The binder covers a largely helical surface near the C-terminal end of the target, a phage integrase family protein with a SAM-like domain from Micromonospora olivasterospora. Aromatic and aliphatic side chains make up much of this surface, with charged groups around its rim. All structures and binding effects described here are computed, and none has been measured.

Target sequence: MDAEDVGRRRRRIVVQGPLAPFADGLREDLAGQGFSPDTIVDHVHRLADLSRWLVERGLVTGELTSMVVREFQQERRSVGVRAGSSERALAPMLGYLRRLGAVPPPAAMAAVTPVDVLLSEYRRYLEDERGLAAGTVKHYLRCARTFLTGLPGPLETVG

Starting binder sequence: PSNEERLKELKELKEAVKKQFIKFIEGERRESDDPEYIKEITEYMRYLKDLILKKIEEAEKKLQ

This is the structural model for those sequences.
């Protein structure tokens, strides 16, 4: 453990840039979920890194889409930073920001409808249980979507 | 909406799903002379119909 990690003179990680206002709330949110102090420090460090990266790109909090997050991840991997770069590693921090409404929702969640969920389940049936070729699966998924959109009510009621 | 209103909506949706299946297959029969295709599309769309009906029935049980 170097001098910076000794609980002593070293201040807490200072988050600068557009994500700075969320640092204390993130600490509190993760503590409330039962994360250890060391793990919380790791996530605050990731927040600081992402915040600095946004400044370098001239981006604001509202532009932190899933695509922008993937660019951040790719850049970290390209310079050899693998710790804290996976989707799982970023998920607690990004989840907090998304729950606050401070950043755009994840693209997959924003695009998911009850029809999409059902079609995803149906796709697995066609591929995994029936073993159909990709072109055939594509055809029957088109048929399934036509069937579902022809129903007189929203599928949210089954959901 | 009340649970009774939701149950009524789910029952109506079940009937609509059954009617849509018949209507869909009748439409395919008008567009295709291929009996193997009609057999296949009927089987795969019946599975979809049954999957939807099962989810509707599960939703009904939660309200009862």
């Amino acid at each position: 453990m170097d001098a910076e990690d000794v609980g002593r003179r070293r201040r807490r990680i200072v988050v600068q840039g557009p994500l700075a206002p969320f640092a204390d709330g993130l600490r509190e949110d993760l503590a409330g979920q039962g994360f250890s102090p060391d793990t919380i420090v790791d996530h605050v460090h990731r927040l600081a890194d992402l915040s600095r990266w946004l400044v370098e790109r001239g981006l604001v909090t509202g532009e932190l889409t899933s695509m922008v997050v993937r660019e951040f991840q790719q850049e970290r991997r390209s310079v050899g930073v693998r710790a804290g770069s996976s989707e799982r590693a970023l998920a607690p921090m990004l989840g907090y920001l998304r729950r606050l409404g401070a950043v755009p929702p994840p693209a997959a969640m924003a695009a998911v409808t009850p029809v999409d969920v059902l079609l995803s389940e149906y796709r697995r049936y066609l591929e995994d249980e029936r073993g159909l070729a990709a072109g055939t699966v594509k055809h029957y998924l088109r048929c399934a979507r036509t069937f579902l959109t022809g129903l007189p009510g929203p599928l949210e009621t089954v959901g | 909406p009340s649970n009774e209103e939701r149950l009524k909506e789910l029952k109506e949706l079940k009937e609509a799903v059954k009617k849509q299946f018949i209507k869909f297959i009748e439409g395919e029969r008008r567009e295709s002379d291929d009996p193997e295709y009609i057999k296949e599309i009927t089987e795969y769309m019946r599975y979809l119909k049954d999957l939807i009906l099962k989810k509707i029935e599960e939703a009904e049980k939660k309200l009862q």

The binder is a 64-residue minibinder that meets the target with two helices. Residues numbered above 100 belong to the target, and all others named here belong to the binder. Each trial is compared with the parent sequence, the best design up to that point.

The first trial changes Leu10 to Arg, Gln20 to Glu and Glu43 to Asp. Leu10 touches Thr157, Gln20 hydrogen-bonds to the Phe147 backbone, and Glu43 forms a salt bridge with Arg130. Predicted binding is unchanged, and the parent sequence stays. Glu20 loses the backbone bond and the shorter Asp43 loses the bridge. New hydrogen bonds, from Arg10 to the Thr157 backbone and from Tyr44 to Arg130, may compensate.

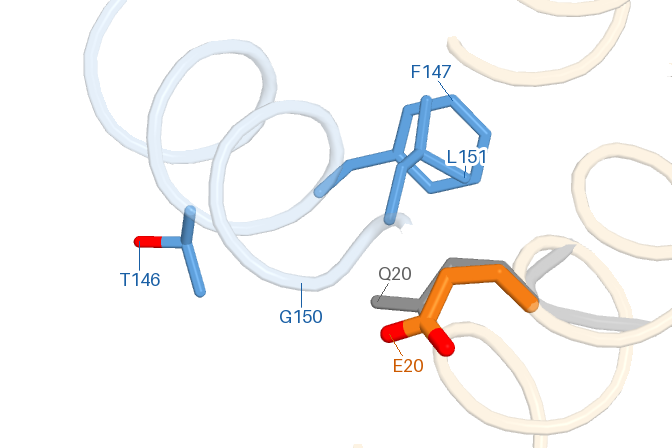
Gln20 to Glu beside Phe147, Gly150 and Leu151, with the old side chain gray, the new one orange and target residues blue. Here and below, any dashes link polar atoms that lie close in one sampled model; some don't hold up in repeat predictions, and the text doesn't count them.

The next trial changes Lys55 to Tyr, at a second-helix position that lies against Leu118 and forms a salt bridge with Glu121. The calculation favors this edit, and it is carried forward. Tyr55 keeps the Leu118 contact and hydrogen-bonds to Glu121, while Lys54 takes over the salt bridge. A broader nonpolar side chain probably suits this partly hydrophobic spot better than lysine does.

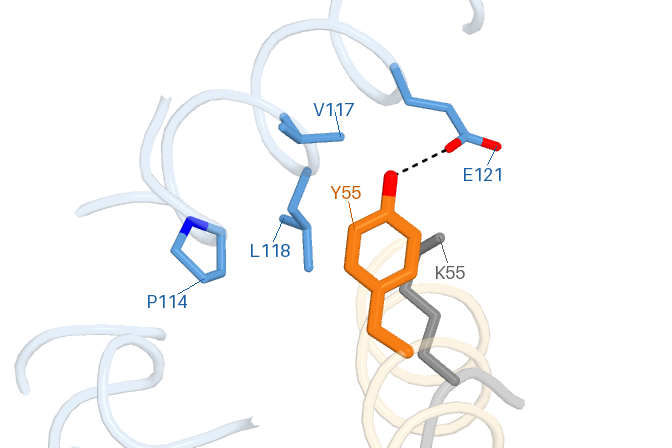
Lys55 to Tyr with Pro114, Val117, Leu118 and Glu121.

Ala16 to Ile, Leu48 to Val and Lys54 to Ala come together. Ala16 touches Pro152, Leu48 sits among Tyr122, Ala144 and Phe147, and Lys54 pairs with Glu121. Predicted binding is greatly reduced, so the edits are dropped. The binder adopts a different pose, with Ile16 against Leu148, Val48 reaching only Phe147 and Ala54 out of contact. Lost central packing is a plausible cause, though added bulk at 16 or the missing bridge could contribute.

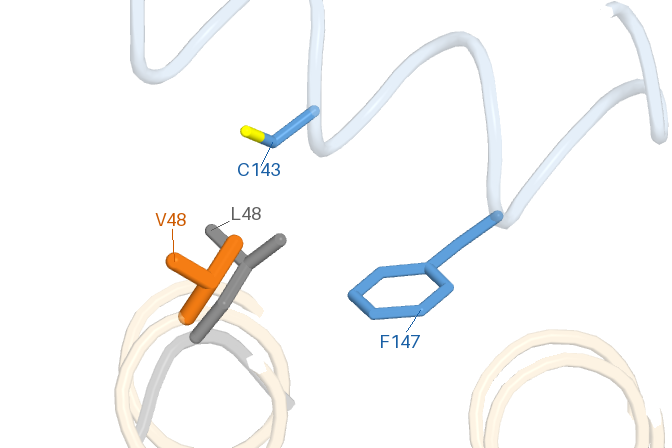
Leu48 to Val near Cys143 and Phe147, with the old binder laid onto the new pose.

Another trial changes Leu13 to Ala, Leu51 to Ala and Ile52 to Val. Leu13 meets Pro152; Leu51 covers Leu118, Glu121 and Tyr122; and Ile52 contacts Leu118, Phe147 and Leu148. The set is predicted to be very harmful and is discarded. Ala13 shifts to Pro154, Ala51 and Val52 only graze the target, and Gln20 loses its backbone bond. Shrinking these side chains together probably leaves the hydrophobic interface underfilled.

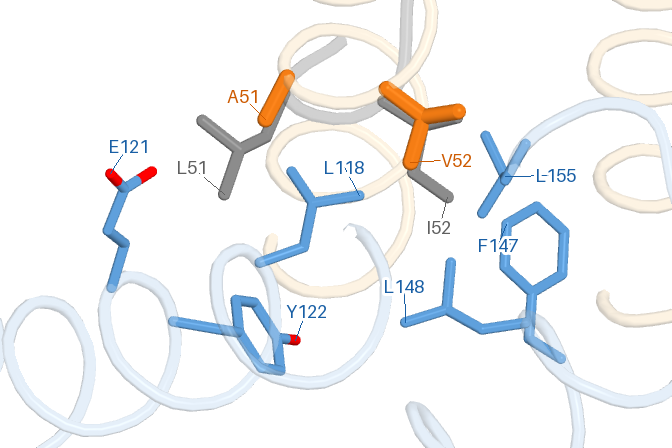
Ile52 to Val and Leu51 to Ala with Leu118, Glu121, Tyr122, Phe147 and Leu148.

Glu43 to Arg reverses the charge of the residue paired with Arg130. The edit is predicted to be harmless but no help, and the parent sequence stands. Arg43 now puts a positive charge near Arg130. This tolerance suggests that the original bridge adds little, perhaps because water can screen charges at the rim.

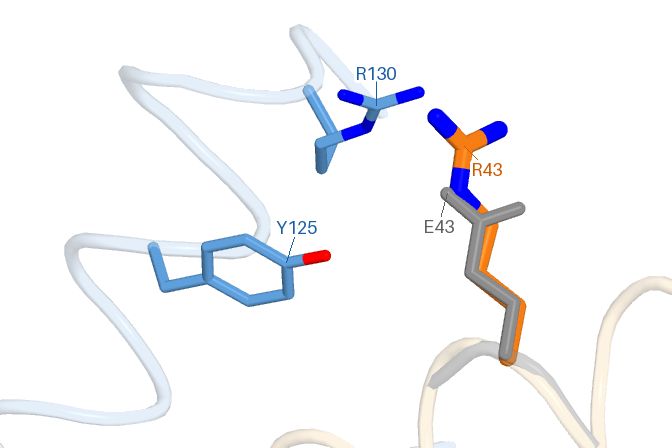
Glu43 to Arg beside Tyr125 and Arg130.

Met45 to Phe replaces a flexible side chain resting against Cys143 and Phe147. This edit is disfavored by the calculation and is not kept. Phe45 adds contact with Ala144, but the first helix loses contacts between Leu13 and Pro152, Val17 and Phe147, and Phe24 and Cys143. The rigid ring may prop that helix away from the target.

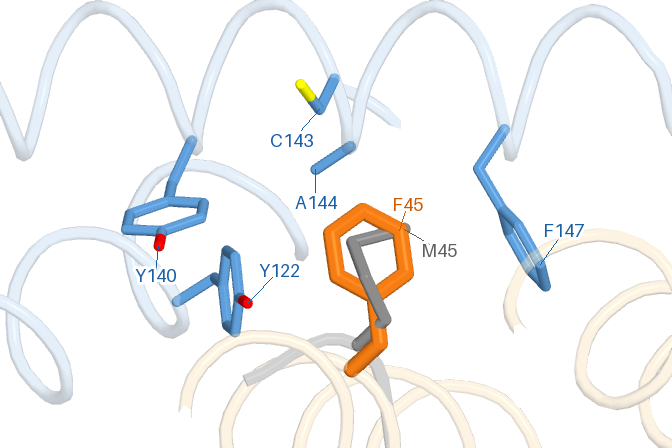
Met45 to Phe with Tyr140, Cys143, Ala144 and Phe147.

Next come Leu10 to Phe, Phe21 to Ala and Ile52 to Tyr. In the parent sequence, Leu10 touches Val158, Phe21 meets Phe147, and Ile52 contacts Leu118, Phe147 and Leu148. Predicted binding holds level, so nothing is adopted. Phe10 makes no lasting contact and Ala21 only brushes Phe147, while Tyr52 lies against Leu118, Leu148 and Leu151. The larger residue at 52 may offset the smaller one at 21.

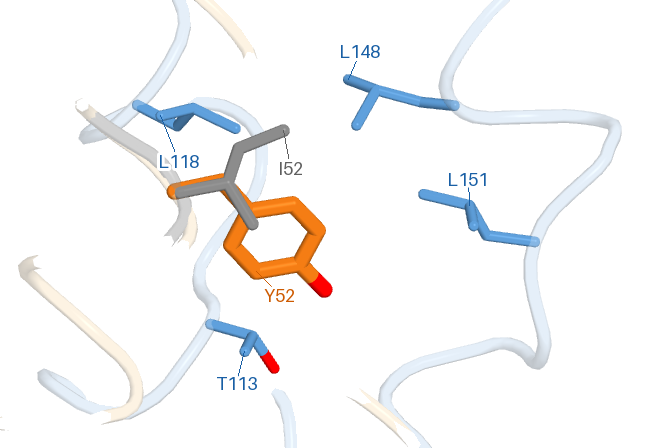
Ile52 to Tyr near Leu118, Leu148 and Leu151, with the old binder laid onto the new pose.

Leu13 to Lys, Phe21 to Leu and Tyr44 to Met form the following trial. Leu13 touches Pro152 and Phe21 touches Phe147. Tyr44 spreads across Tyr125, Leu126, Arg130, Leu132 and Tyr140, with a backbone hydrogen bond to Tyr122. The calculation has no preference, leaving the parent sequence in place. Lys13 bonds to the Pro154 backbone and Leu21 still meets Phe147. Met44 retains the Tyr122 bond and contact with Arg130 and Tyr140, suggesting that neither aromatic ring is essential.

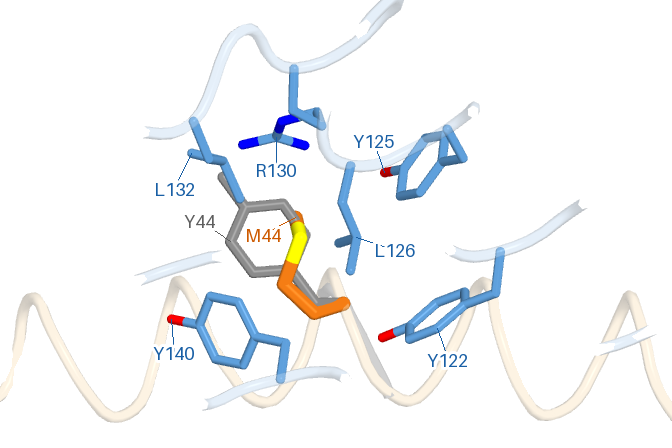
Tyr44 to Met among Tyr122, Tyr125, Leu126, Arg130, Leu132 and Tyr140.

A trial on the second helix combines Ile41 to Leu, Tyr44 to Asn and Tyr47 to Lys. Ile41 touches Tyr140, Tyr44 occupies the site just described, and Tyr47 lies against Tyr122 and Tyr125. Predicted binding is improved, and all three edits enter the parent sequence. Leu41 and Lys47 keep their predecessors' partners. Asn44 preserves the Tyr122 bond, touches Leu126 and Tyr140, and hydrogen-bonds to Arg130. A compact amide may suit that arginine's surroundings, although no edit can be credited alone.

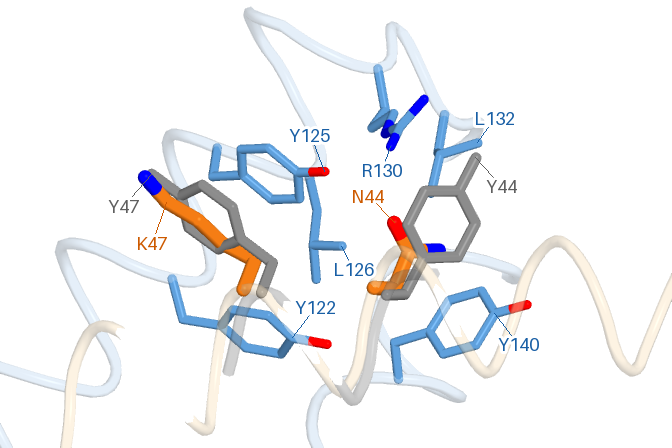
Tyr44 to Asn and Tyr47 to Lys with Tyr122, Tyr125, Leu126, Arg130 and Tyr140.

Glu43 to Asp, Leu48 to Asn and Tyr55 to Val are tried next. Glu43 pairs with Arg130, Leu48 sits among Tyr122, Ala144 and Phe147, and Tyr55 now rests on Pro114 and Val158. The calculation strongly disfavors the combination, which is dropped. The binder cannot be placed reliably, so its new contacts are unknown. Since Asp43 was tolerated earlier, suspicion falls on the polar Asn48 in a hydrophobic site, possibly compounded by the smaller Val55.

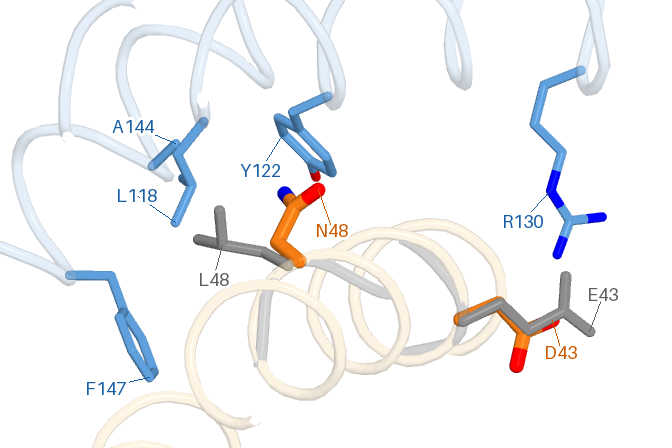
Leu48 to Asn and Glu43 to Asp near Tyr122, Arg130, Ala144 and Phe147, with the variant laid onto the earlier design's pose.

Ile52 to Val, on its own, trims a side chain touching Leu118, Phe147, Leu148 and Leu155. Predicted binding is essentially unchanged, and Ile52 stays. Val52 keeps only the Leu155 contact, so the others appear dispensable here. This points toward Ala51, Ala13 or their combination with Val52 as the cause of the earlier large loss, though the parent sequence has since changed.

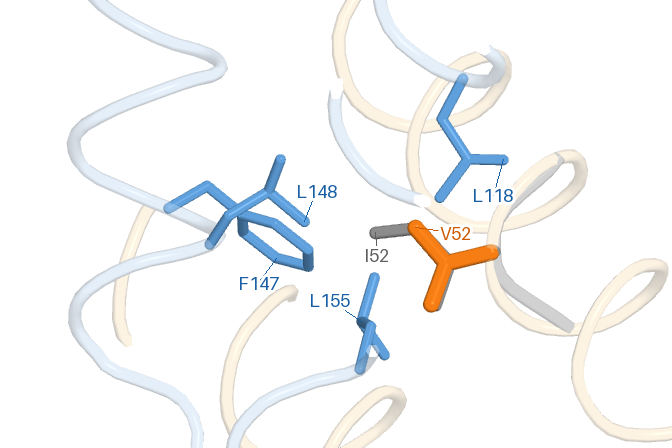
Ile52 to Val with Leu118, Phe147, Leu148 and Leu155.

Glu57 to Asp shortens a second-helix residue that has no persistent target contact. The calculation is indifferent, and the edit is not adopted. Asp57 also stays clear of the target and keeps the same charge, which likely explains the result.

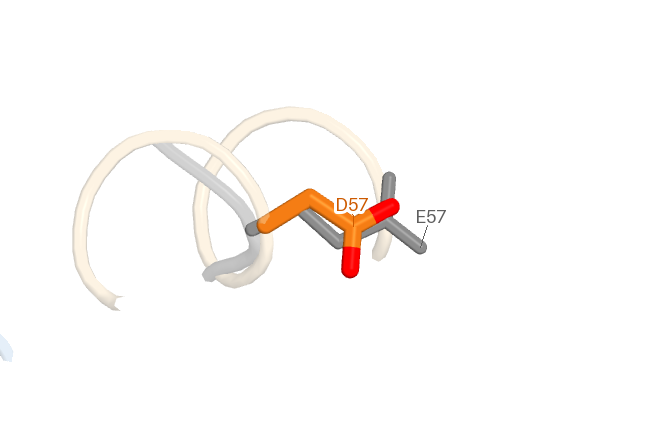
Glu57 to Asp, with no target residue close enough to draw.

Lys19 to Ala removes a charge from the first helix, again at a position off the interface. It is predicted to be harmless, without displacing the parent sequence. Ala19 does not engage the target either, and alanine's good fit in helices probably makes the swap easy.

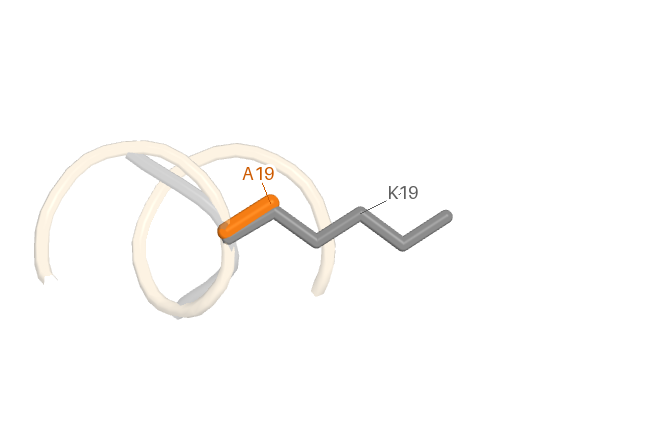
Lys19 to Ala, with no target residue close enough to draw.

Tyr55 to Leu exchanges the ring lying on Pro114 and Val158 for an aliphatic group. Predicted binding stays about the same, and Tyr55 is retained. Leu55 touches Pro114 but no longer Val158. The position seems to need nonpolar bulk more than a ring or a hydroxyl.

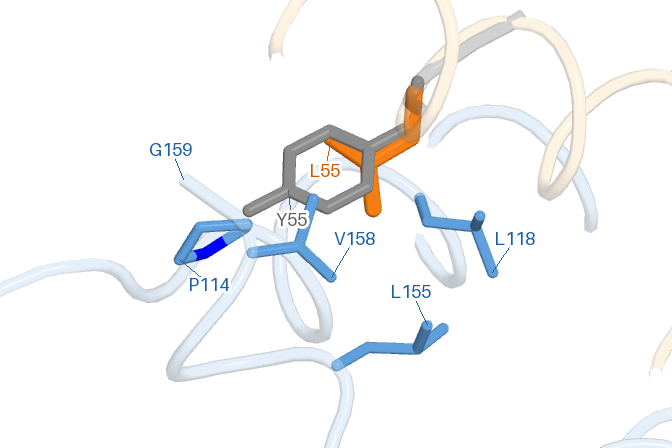
Tyr55 to Leu with Pro114, Leu118, Leu155 and Val158.

Ala16 to Val, Tyr37 to Phe and Ala59 to Asp are made together. Ala16 touches Pro152, Tyr37 hydrogen-bonds to His139, and Ala59 touches Val158. The set is predicted to be harmful and is left behind. Val16 still meets Pro152, but Phe37 loses His139 and Gln20 loses its bond to Phe147. Asp59 gains hydrogen bonds to Glu156 and Thr157 while bringing its charge near the acidic Glu156. Repulsion, the missing hydroxyl or crowding at 16 could each be responsible.

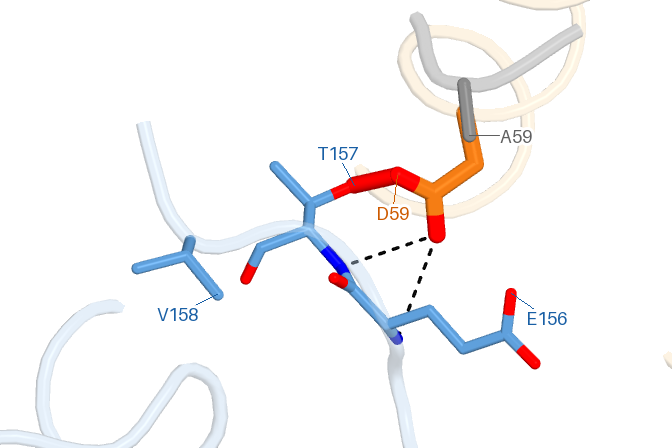
Ala59 to Asp beside Glu156, Thr157 and Val158.

A further trial changes Leu13 to Pro, Glu40 to Asn and Glu43 to Asp. Leu13 touches Pro152, Glu40 hydrogen-bonds to Tyr140, and Glu43 pairs with Arg130. Predicted binding is reduced, and the parent sequence is kept. Pro13 loses contact, Asn40 and Asp43 only skim the target, and Val17 and Met45 part from Phe147 and Cys143, respectively. Proline lacks the backbone NH that a helix needs and may distort the first helix, though losing the Tyr140 bond may also matter.

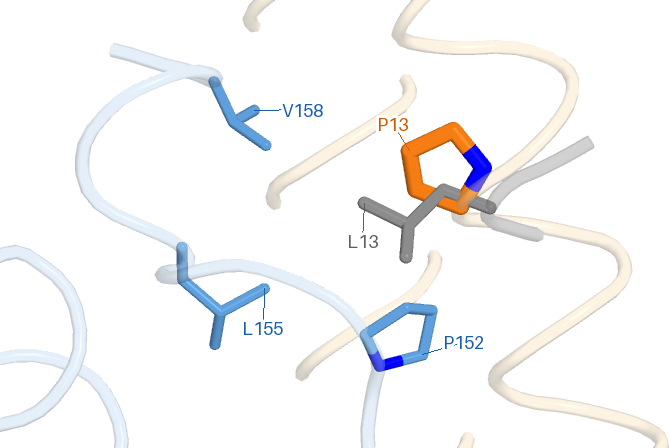
Leu13 to Pro near Pro152, Leu155 and Val158.

The best design overall carries Lys55 to Tyr, Ile41 to Leu, Tyr44 to Asn and Tyr47 to Lys. Its predicted binding is greatly improved over the start, and its interface is modelled with confidence.

Final binder sequence: PSNEERLKELKELKEAVKKQFIKFIEGERRESDDPEYIKELTENMRKLKDLILKYIEEAEKKLQ

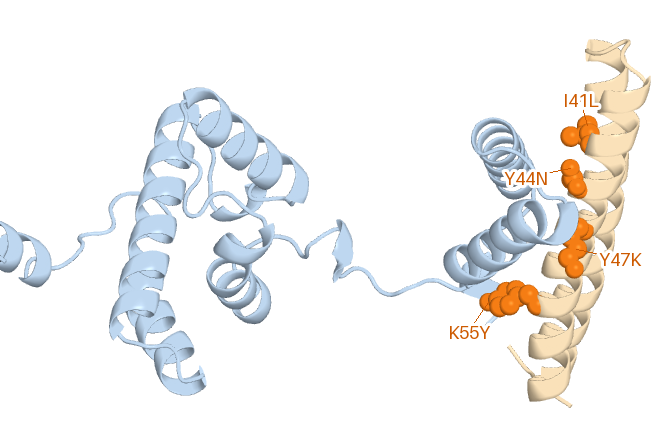
The final complex, with the target pale blue, the binder pale orange and side chains that differ from the start as orange spheres.

The predictions favor a well-filled hydrophobic center around the target's Phe147 and Tyr122, supplied by Val17, Phe21, Phe24, Met45, Leu48, Leu51 and Ile52. Leucine is the safest choice at 48 and 51, since every set that shrinks either or makes it polar is strongly disfavored, although neither was edited alone. Flexible methionine is preferred to phenylalanine at 45, while 21 and 52 accept a range of sizes. Position 55 does best with a large hydrophobic side chain, tyrosine or leucine.

At the rim, the calculation favors Asn44 bonded to Arg130, together with Leu41 and Lys47. The hydrogen bonds from Gln20, Tyr37 and Glu40 are reasonable to retain, though their separate worth is unproven, and the charge at 43 matters little. Proline in the first helix, β-branched residues at 16 and an acid beside Glu156 appear only in disfavored combinations and are best avoided.